Substitutions in an antibody Fv designed against a FliG C-terminal domain protein

The target is a flagellar motor switch protein FliG C-terminal domain-containing protein from Candidatus Levybacteria, possibly a single domain of it: MKHKHFYSHLIQSTDITLEIAELDIQKQERVNLLSLFEVNIHASVVSAVLDELSPEDKKIFLKHLSEGNHKKLWQHLNQKIKNANRKIENTIKRVKKELLEDIQEAKKLKKKSKSF

The starting Fv comprises the variable domains of a heavy chain (HC) and a light chain (LC): VH: QVQLVQSGAEVKKPGSSVKVSCKASGGDLFYQPVSWVRQAPGQGLEWMGWILPIAGYANYAQKFQGRVIITADESSNTAYMELNSLKSEDTAVYYCAKRPDNDDRPRPPLSALLLDIWGQGTMVTVSS VL: DIVLTQTPLSLPVSLGDQASISCRSSQSLQSLLLLFYPHWYLQKPGQSPKLLIYKTSNRASGVPDRFSGSGSGTDFTLKISRVEAEDLGVYFCSQAVSLFQLTFGAGTKLELK

Computed backbone of the complex, before any changes:
Amino acid sequence: MKHKHFYSHLIQSTDITLEIAELDIQKQERVNLLSLFEVNIHASVVSAVLDELSPEDKKIFLKHLSEGNHKKLWQHLNQKIKNANRKIENTIKRVKKELLEDIQEAKKLKKKSKSF
Amino acid sequence: QVQLVQSGAEVKKPGSSVKVSCKASGGDLFYQPVSWVRQAPGQGLEWMGWILPIAGYANYAQKFQGRVIITADESSNTAYMELNSLKSEDTAVYYCAKRPDNDDRPRPPLSALLLDIWGQGTMVTVSS
Amino acid sequence: DIVLTQTPLSLPVSLGDQASISCRSSQSLQSLLLLFYPHWYLQKPGQSPKLLIYKTSNRASGVPDRFSGSGSGTDFTLKISRVEAEDLGVYFCSQAVSLFQLTFGAGTKLELK
């Protein structure tokens, strides 16, 4: 699960994991939530990259992505996108912030109701 | 303003397969979740699954697990739902549906299950 | 399994009446499911469903203010302050039953007496 994405070195998931552990939900639902978090980050990062690329470079990027060739993928991104690493990192931070806000809202609703 | 146009009605025999298409215009399916929902005659709505094409991720309702395949093709801006091993109980109108493409797009997972834009529906009849 | 129970299944009205439709979840929405508040849809005969209310109480674009939604926990309500002919049809509530699954209520048919 981890380390399968070209941006995995830019993710810190400890705070999300701790916040999800505090939810009164089943273990499988925690796993599902983490998986959906991973899907959301991936979609957002790929979208942010594609927004910066020409049509020709989109095809090249998607080819490298599908082949799992992270070295060539980063070489291409660094050639074509100014500050690619920073832009991807900022996208990940934004998505994490939004998901943390959703989790905090869920915790507030749990406090209003008795839970066993 | 996104519109979803589905393929035409089909009549199928039990045991066969059907593949319904859902083409988007005025927007791009690649970046957004697309759900499939069916409605048997005189009955309510039944969610079948969704795909998020940009992430290469599809998820299916347990009832349809193993029989349904949801895919998308970026170049044609079209999503597909294939249902295999058809039974008479699969006779229904099949809808594709998605959330709006507006700037205030809800973040997943909240947005994956909000169905604002619906295709016109595709009647699939399974009879001997 | 989480089941959404709508009541009534049929609601005969006169035009101008107030109408109230209930959607009850078989389980509390205080777990992972709190990420997906109930939505309400109207399906007119021969048409696709149309989103009316999302996240319990927010009206979708173009939905008149005579429609309102409320509720919490397991009990949710859609109200129509003055029924008009265009409001007739079948109303469905929906709810995420997990991050990967959606369920619908059986529907409430709003029809003339």
């Amino acid at each position: 699960m981890k380390h399968k994405h070209f941006y995995s070195h830019l993710i810190q998931s400890t705070d999300i994991t701790l916040e999800i552990a505090e939810l009164d939900i089943q273990k499988q639902e925690r796993v599902n939530l983490l998986s959906l978090f991973e899907v959301n980050i991936h979609a957002s990062v790929v979208s942010a990259v594609l927004d910066e690329l020409s049509p020709e470079d989109k095809k090249i990027f998607l080819k490298h992505l599908s082949e799992g060739n992270h070295k060539k993928l980063w070489q291409h991104l660094n050639q074509k996108i100014k500050n690619a690493n920073r832009k991807i990192e900022n996208t990940i931070k934004r998505v994490k912030k939004e998901l943390l806000e959703d989790i905090q809202e869920a915790k507030k609703l749990k406090k209003k109701s008795k839970s066993f | 303003q996104v519109q979803l146009v589905q393929s035409g009605a089909e009549v199928k025999k039990p045991g066969s397969s059907v593949k319904v298409s859902c083409k988007a215009s005025g927007g791009d399916l690649f970046y957004q979740p697309v759900s499939w929902v069916r409605q048997a005659p005189g009955q309510g709505l039944e969610w079948m699954g969704w795909i998020l094409p940009i992430a290469g991720y599809a998820n299916y309702a347990q009832k349809f697990q193993g029989r349904v395949i949801i895919t998308a093709d970026e170049s044609s801006n079209t999503a597909y739902m294939e249902l295999n091993s058809l039974k008479s109980e699969d006779t229904a109108v099949y809808y594709c549906a998605k959330r709006p493409d507006n700037d205030d797009r809800p973040r997943p997972p909240l947005s994956a299950l909000l169905l604002d834009i619906w295709g016109q529906g595709t009647m699939v009849t399974v009879s001997s | 399994d989480i089941v959404l129970t709508q009541t009534p299944l049929s609601l005969p009205v006169s035009l101008g009446d107030q109408a109230s439709i209930s959607c009850r979840s078989s389980q509390s929405l205080q777990s992972l499911l709190l990420l997906f508040y109930p939505h309400w849809y109207l399906q007119k005969p021969g048409q696709s469903p149309k989103l009316l209310i999302y996240k319990t109480s927010n009206r979708a674009s173009g939905v008149p203010d005579r429609f309102s939604g409320s509720g919490s926990g397991t009990d949710f309500t859609l109200k129509i302050s003055r029924v008009e002919a265009e409001d007739l049809g079948v109303y469905f509530c929906s709810q995420a039953v997990s991050l990967f699954q959606l369920t619908f209520g059986a529907g409430t048919k709003l029809e003339l007496k």

The site is largely helical. Initially, CDR-H1 and CDR-H2 lie along target V39 to L50, CDR-H3 reaches target L36, N40 and E98, and the LC loops contact target N32 to L36 and several outlying residues. Numbering is sequential along each chain, not by an antibody scheme. All structures and binding effects are computed, not measured. Each trial is compared with the parent, the best design up to that point.

1. After HC A55P + HC R107K, the Fv is predicted to hold the target far more loosely than the parent does. In the parent, HC A55 packs against target A43 and HC R107 forms a salt bridge with target E98. The variant cannot be placed reliably, so its contacts are unknown. Proline may distort CDR-H2, or lysine may replace arginine poorly, but the trial does not separate these effects. Neither substitution is kept.

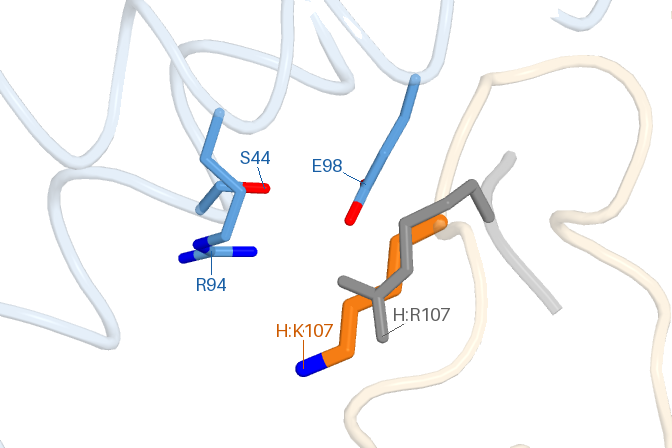
HC R107K near target S44, R94 and E98, with the old side chain gray, the new one orange and target residues blue. Throughout, dashed lines are the polar contacts of just the one model drawn; the text follows the consensus of the predictions, so the two can differ.

2. Following HC R107N, the modelled complex is less stable. Again, no dependable binding position emerges. Asparagine is short and neutral and cannot reproduce the salt bridge to target E98, which suggests that the charge or reach of arginine matters here. The parent stands.

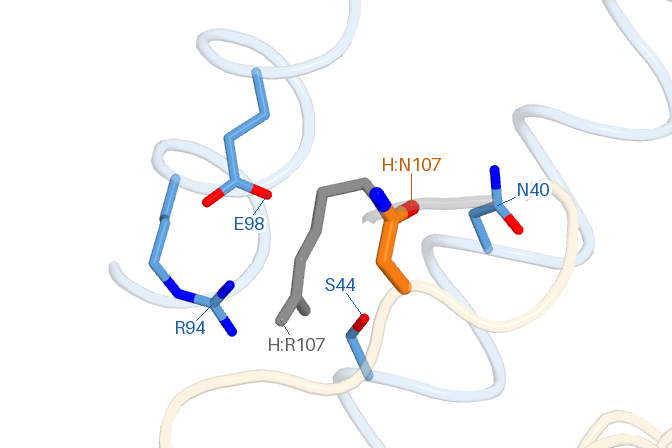
HC R107N near target N40, S44, R94 and E98, with the variant superimposed on the parent's pose.

3. With HC P106R, the Fv becomes a stronger predicted binder. The proline has no consistent target contact, and the arginine sits near target R94, a like charge. Elsewhere, LC L33 gains contact with target E29, while LC L32 loses target L33. These contacts do not explain the gain, although removing a proline may let CDR-H3 settle differently. The variant becomes the parent.

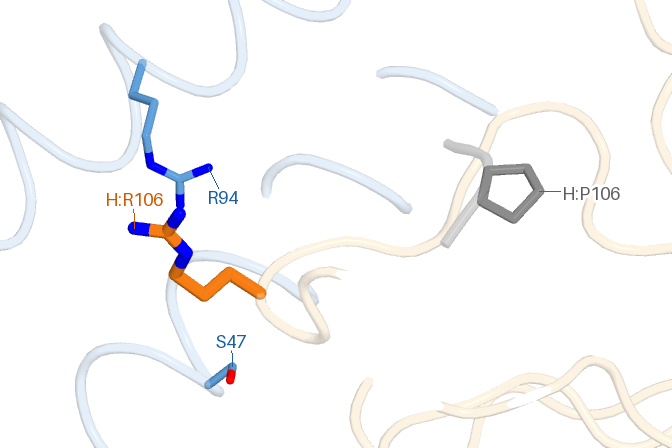
HC P106R near target S47 and R94, with the parent superimposed on the variant's pose.

4. HC I54V registers as a gain for predicted binding. Valine, one carbon smaller, touches the same target residues as isoleucine: A43, V46 and S47. LC L35 now packs against target L109 and K110, and LC L99 against target V39, while LC L33 leaves target E29. The smaller side chain may allow the Fv to seat better against the helix. It is carried forward.

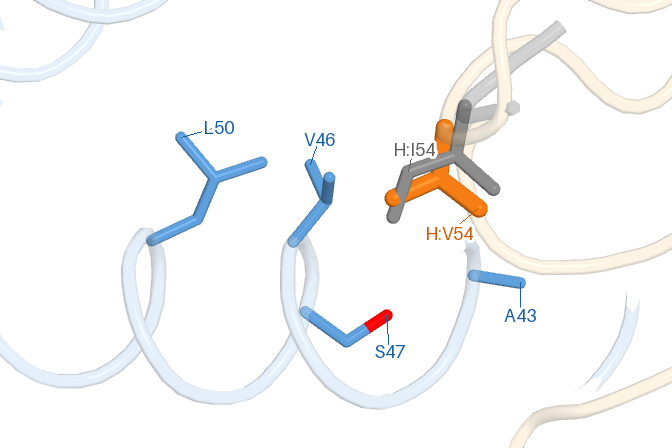
HC I54V beside target A43, V46, S47 and L50.

5. HC Y31R makes predicted binding stronger. Tyrosine rests against target S47 and L50, whereas arginine donates a hydrogen bond to S47 and forms a salt bridge with target D51. It also approaches the like-charged target K58, which gains a salt bridge to framework residue HC E74. The new polar contacts plausibly outweigh that repulsion and the loss of LC L35 packing against target L109 and K110. This design is the new parent.

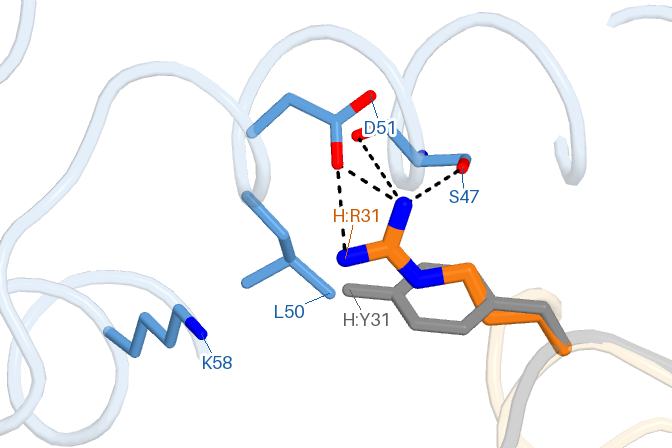
HC Y31R among target S47, L50, D51 and K58.

6. After HC L110R, the Fv is expected to hold the target about as tightly as the parent does. Leucine packs against target L36 and D102, and arginine exchanges this packing for a salt bridge with D102. LC L32 also loses contact with target L23 and A106. The charge pair appears only to offset the lost packing, and leucine is retained.

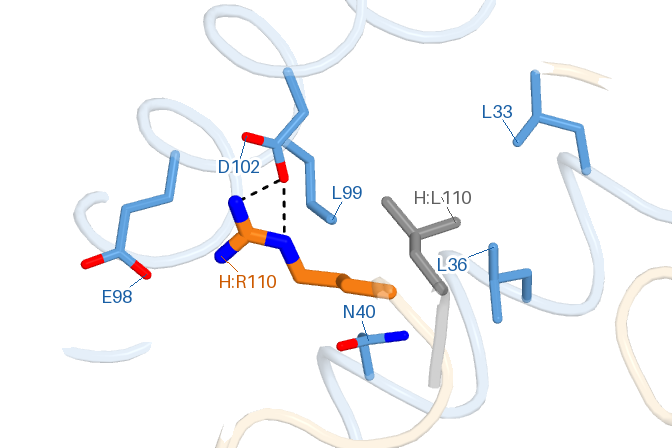
HC L110R with target L33, L36, N40, E98, L99 and D102.

7. Following HC P108V, the computed stability of the complex is essentially unchanged. Both residues pack against target N40 and hydrogen-bond to it through the backbone. A backbone bond need not depend on the side chain, and the two residues are similar in size, which probably accounts for the tolerance. The parent keeps its proline.

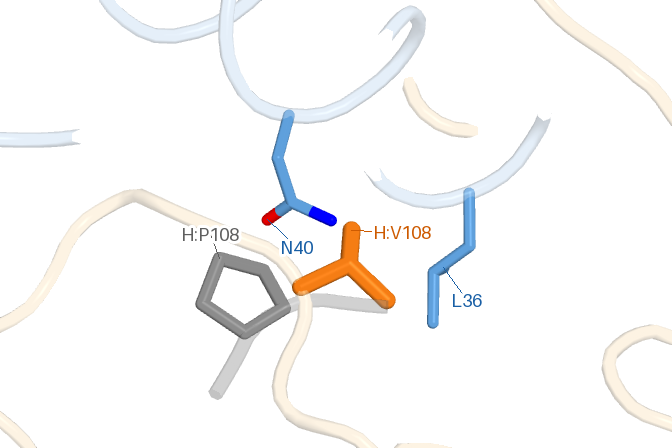
HC P108V beside target L36 and N40.

8. With HC R31Y + LC L99F, predicted binding is much like the parent's. The restored tyrosine gives up the hydrogen bond to target S47 and the salt bridge to target D51, and packs against target S47 and L50 again. In CDR-L3, phenylalanine extends the leucine's contact with target L36 to target N32 and L33. Given trial 5, broader LC packing may compensate for losing the arginine, but LC L99F is not tested alone. The pair is not adopted.

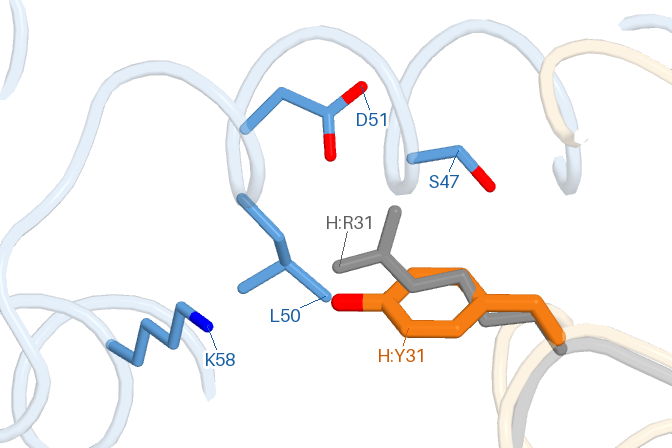
HC R31Y among target S47, L50, D51 and K58.

9. HC R31P amounts to a large loss for predicted binding. Proline only grazes target S47, and the arginine's hydrogen bond and salt bridge disappear. The changes spread: HC V54 loses target S47, HC A55 loses target A43, and HC E74 no longer pairs with target K58. Proline supplies neither the polar contacts of arginine nor the packing surface of tyrosine, and may also reshape CDR-H1. Arginine stays.

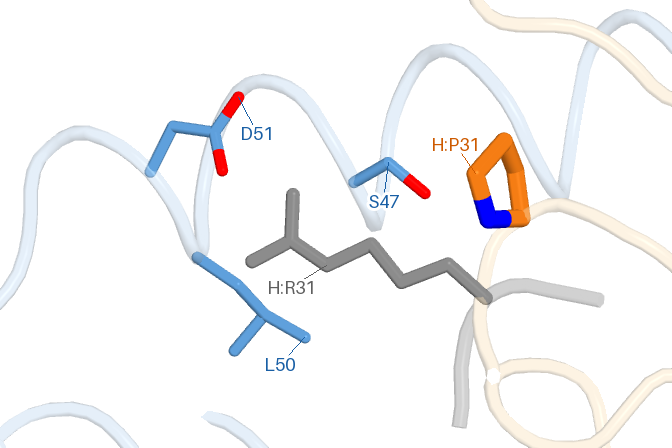
HC R31P near target S47, L50 and D51.

10. LC F36K makes no appreciable difference to predicted binding. Neither side chain maintains contact with the target, which may be why this CDR-L1 position tolerates a change from aromatic to charged. The substitution is not carried forward.

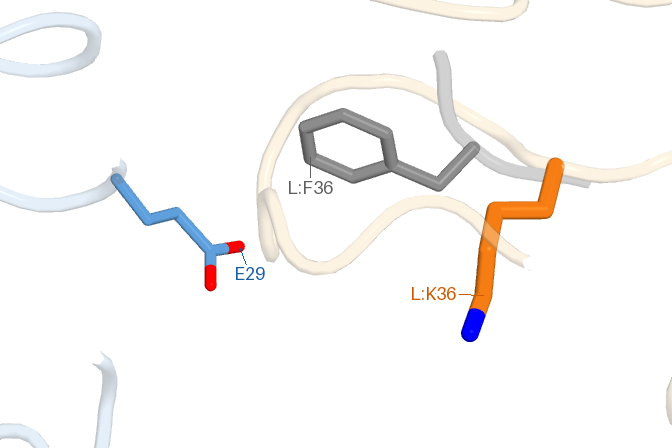
LC F36K shown with target E29.

11. After HC P33Q + LC L35P, the Fv is predicted to grip the target more tightly than the parent does. Neither position has a stable target contact before or after, so contacts offer no explanation. Removing a proline from CDR-H1 and adding one to CDR-L1 could alter loop shape or flexibility, but neither can be credited individually. Both enter the parent.

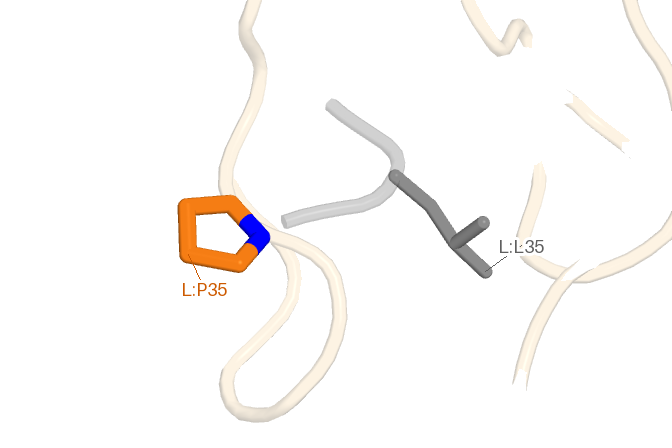
LC L35P, with the parent superimposed on the variant's pose and no target residue near enough to draw.

12. Following HC L52I + HC R107K, the modelled complex is less stable. HC L52 brushes target V39 and A43, and isoleucine brushes only V39. HC R107, which in this parent pairs with target D102, gives way to a lysine with no persistent contact. HC R31 also loses packing against target S47, while LC L32 gains target I25. The missing salt bridge is a likely cause, consistent with trials 1 and 2, although the lysine is not isolated. Both substitutions are dropped.

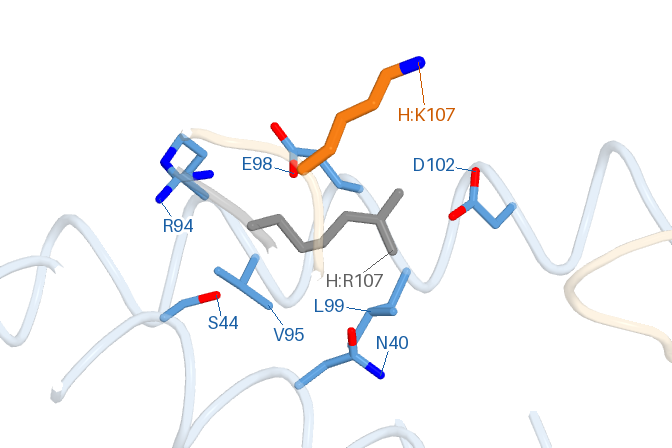
HC R107K with target N40, S44, R94, V95, E98, L99 and D102.

13. With HC F30I, the Fv becomes a weaker predicted binder. Phenylalanine packs against target L50 and L62, which isoleucine scarcely reaches. HC R31 loses its packing against target S47 and moves away from target K58, and the salt bridge from HC E74 to K58 breaks. LC L32 gains target I25. The aromatic ring appears to span the two leucines and steady the surrounding contacts, and it remains in the parent.

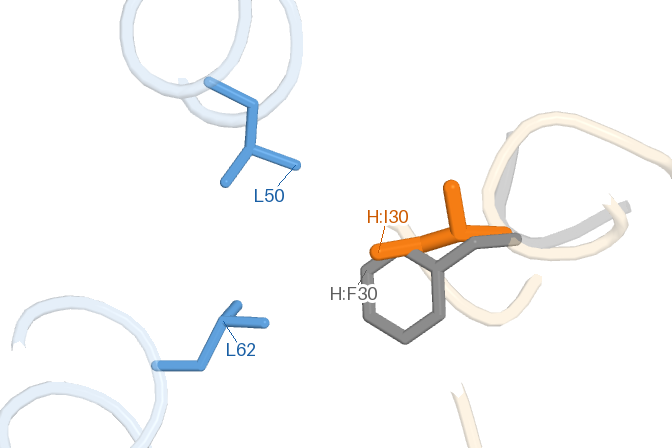
HC F30I beside target L50 and L62.

14. HC L52Q + LC S31R represents a large loss for predicted binding. Glutamine, like leucine, lightly touches target V39 and A43, and arginine, like serine, makes only marginal contact with target E29. The contacts do not account for the drop. A polar amide may be poorly suited to this nonpolar patch, or the bulky arginine may disturb CDR-L1. Neither is retained.

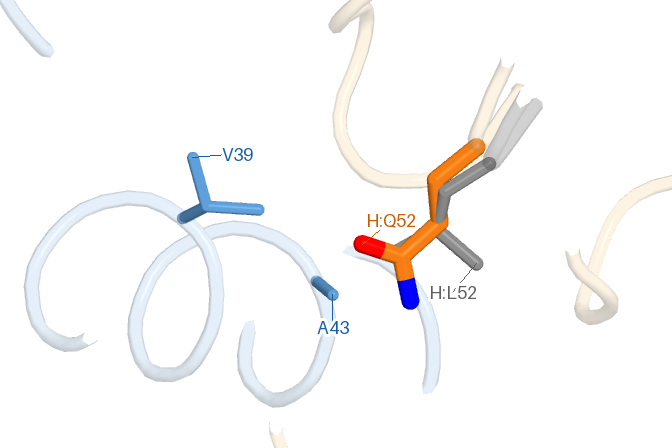
HC L52Q near target V39 and A43.

The best design is that of trial 11, which carries HC Y31R + HC P33Q + HC I54V + HC P106R + LC L35P. It has a confidently modelled interface and far stronger predicted binding than the starting Fv.

Its sequence is: VH: QVQLVQSGAEVKKPGSSVKVSCKASGGDLFRQQVSWVRQAPGQGLEWMGWILPVAGYANYAQKFQGRVIITADESSNTAYMELNSLKSEDTAVYYCAKRPDNDDRRRPPLSALLLDIWGQGTMVTVSS VL: DIVLTQTPLSLPVSLGDQASISCRSSQSLQSLLLPFYPHWYLQKPGQSPKLLIYKTSNRASGVPDRFSGSGSGTDFTLKISRVEAEDLGVYFCSQAVSLFQLTFGAGTKLELK

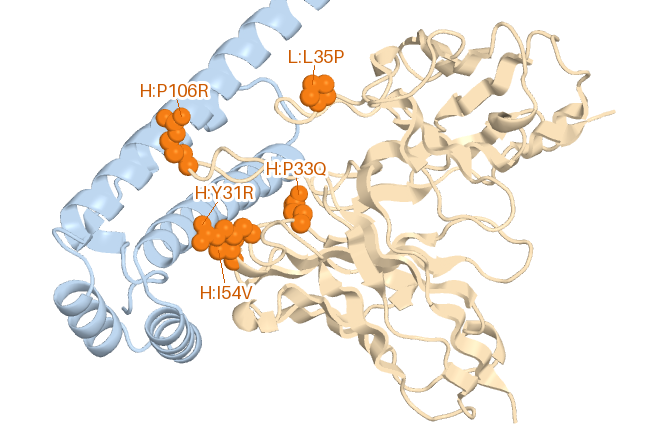
The final complex, with the target pale blue, the Fv pale orange and side chains that differ from the start as orange spheres.

For this target, the predictions favor nonpolar packing along the helices, supported by specific salt bridges. Target L50 and L62 are better served by phenylalanine than isoleucine at HC 30. Compact HC V54 and HC A55 suit the surface around target A43, with HC Y57 against target V39. HC L110, LC L99 and LC F100 cover target L36, while LC L32 and LC L33 add hydrophobic contacts nearby. The preferred charge pairs are HC R31 with target D51, HC R107 with target D102 (earlier E98), and HC E74 with target K58.

Added charge is not sufficient in itself, since a salt bridge that displaces packing at HC 110 brings no predicted gain. Loop positions without direct contacts merit testing, as HC P106R and HC P33Q + LC L35P show. The predictions argue against proline at HC 31, a smaller side chain at HC 30 and replacement of HC R107. Changes at HC 52, HC 55 and LC 31 also warrant caution, although they fare poorly only as members of pairs and are untested alone.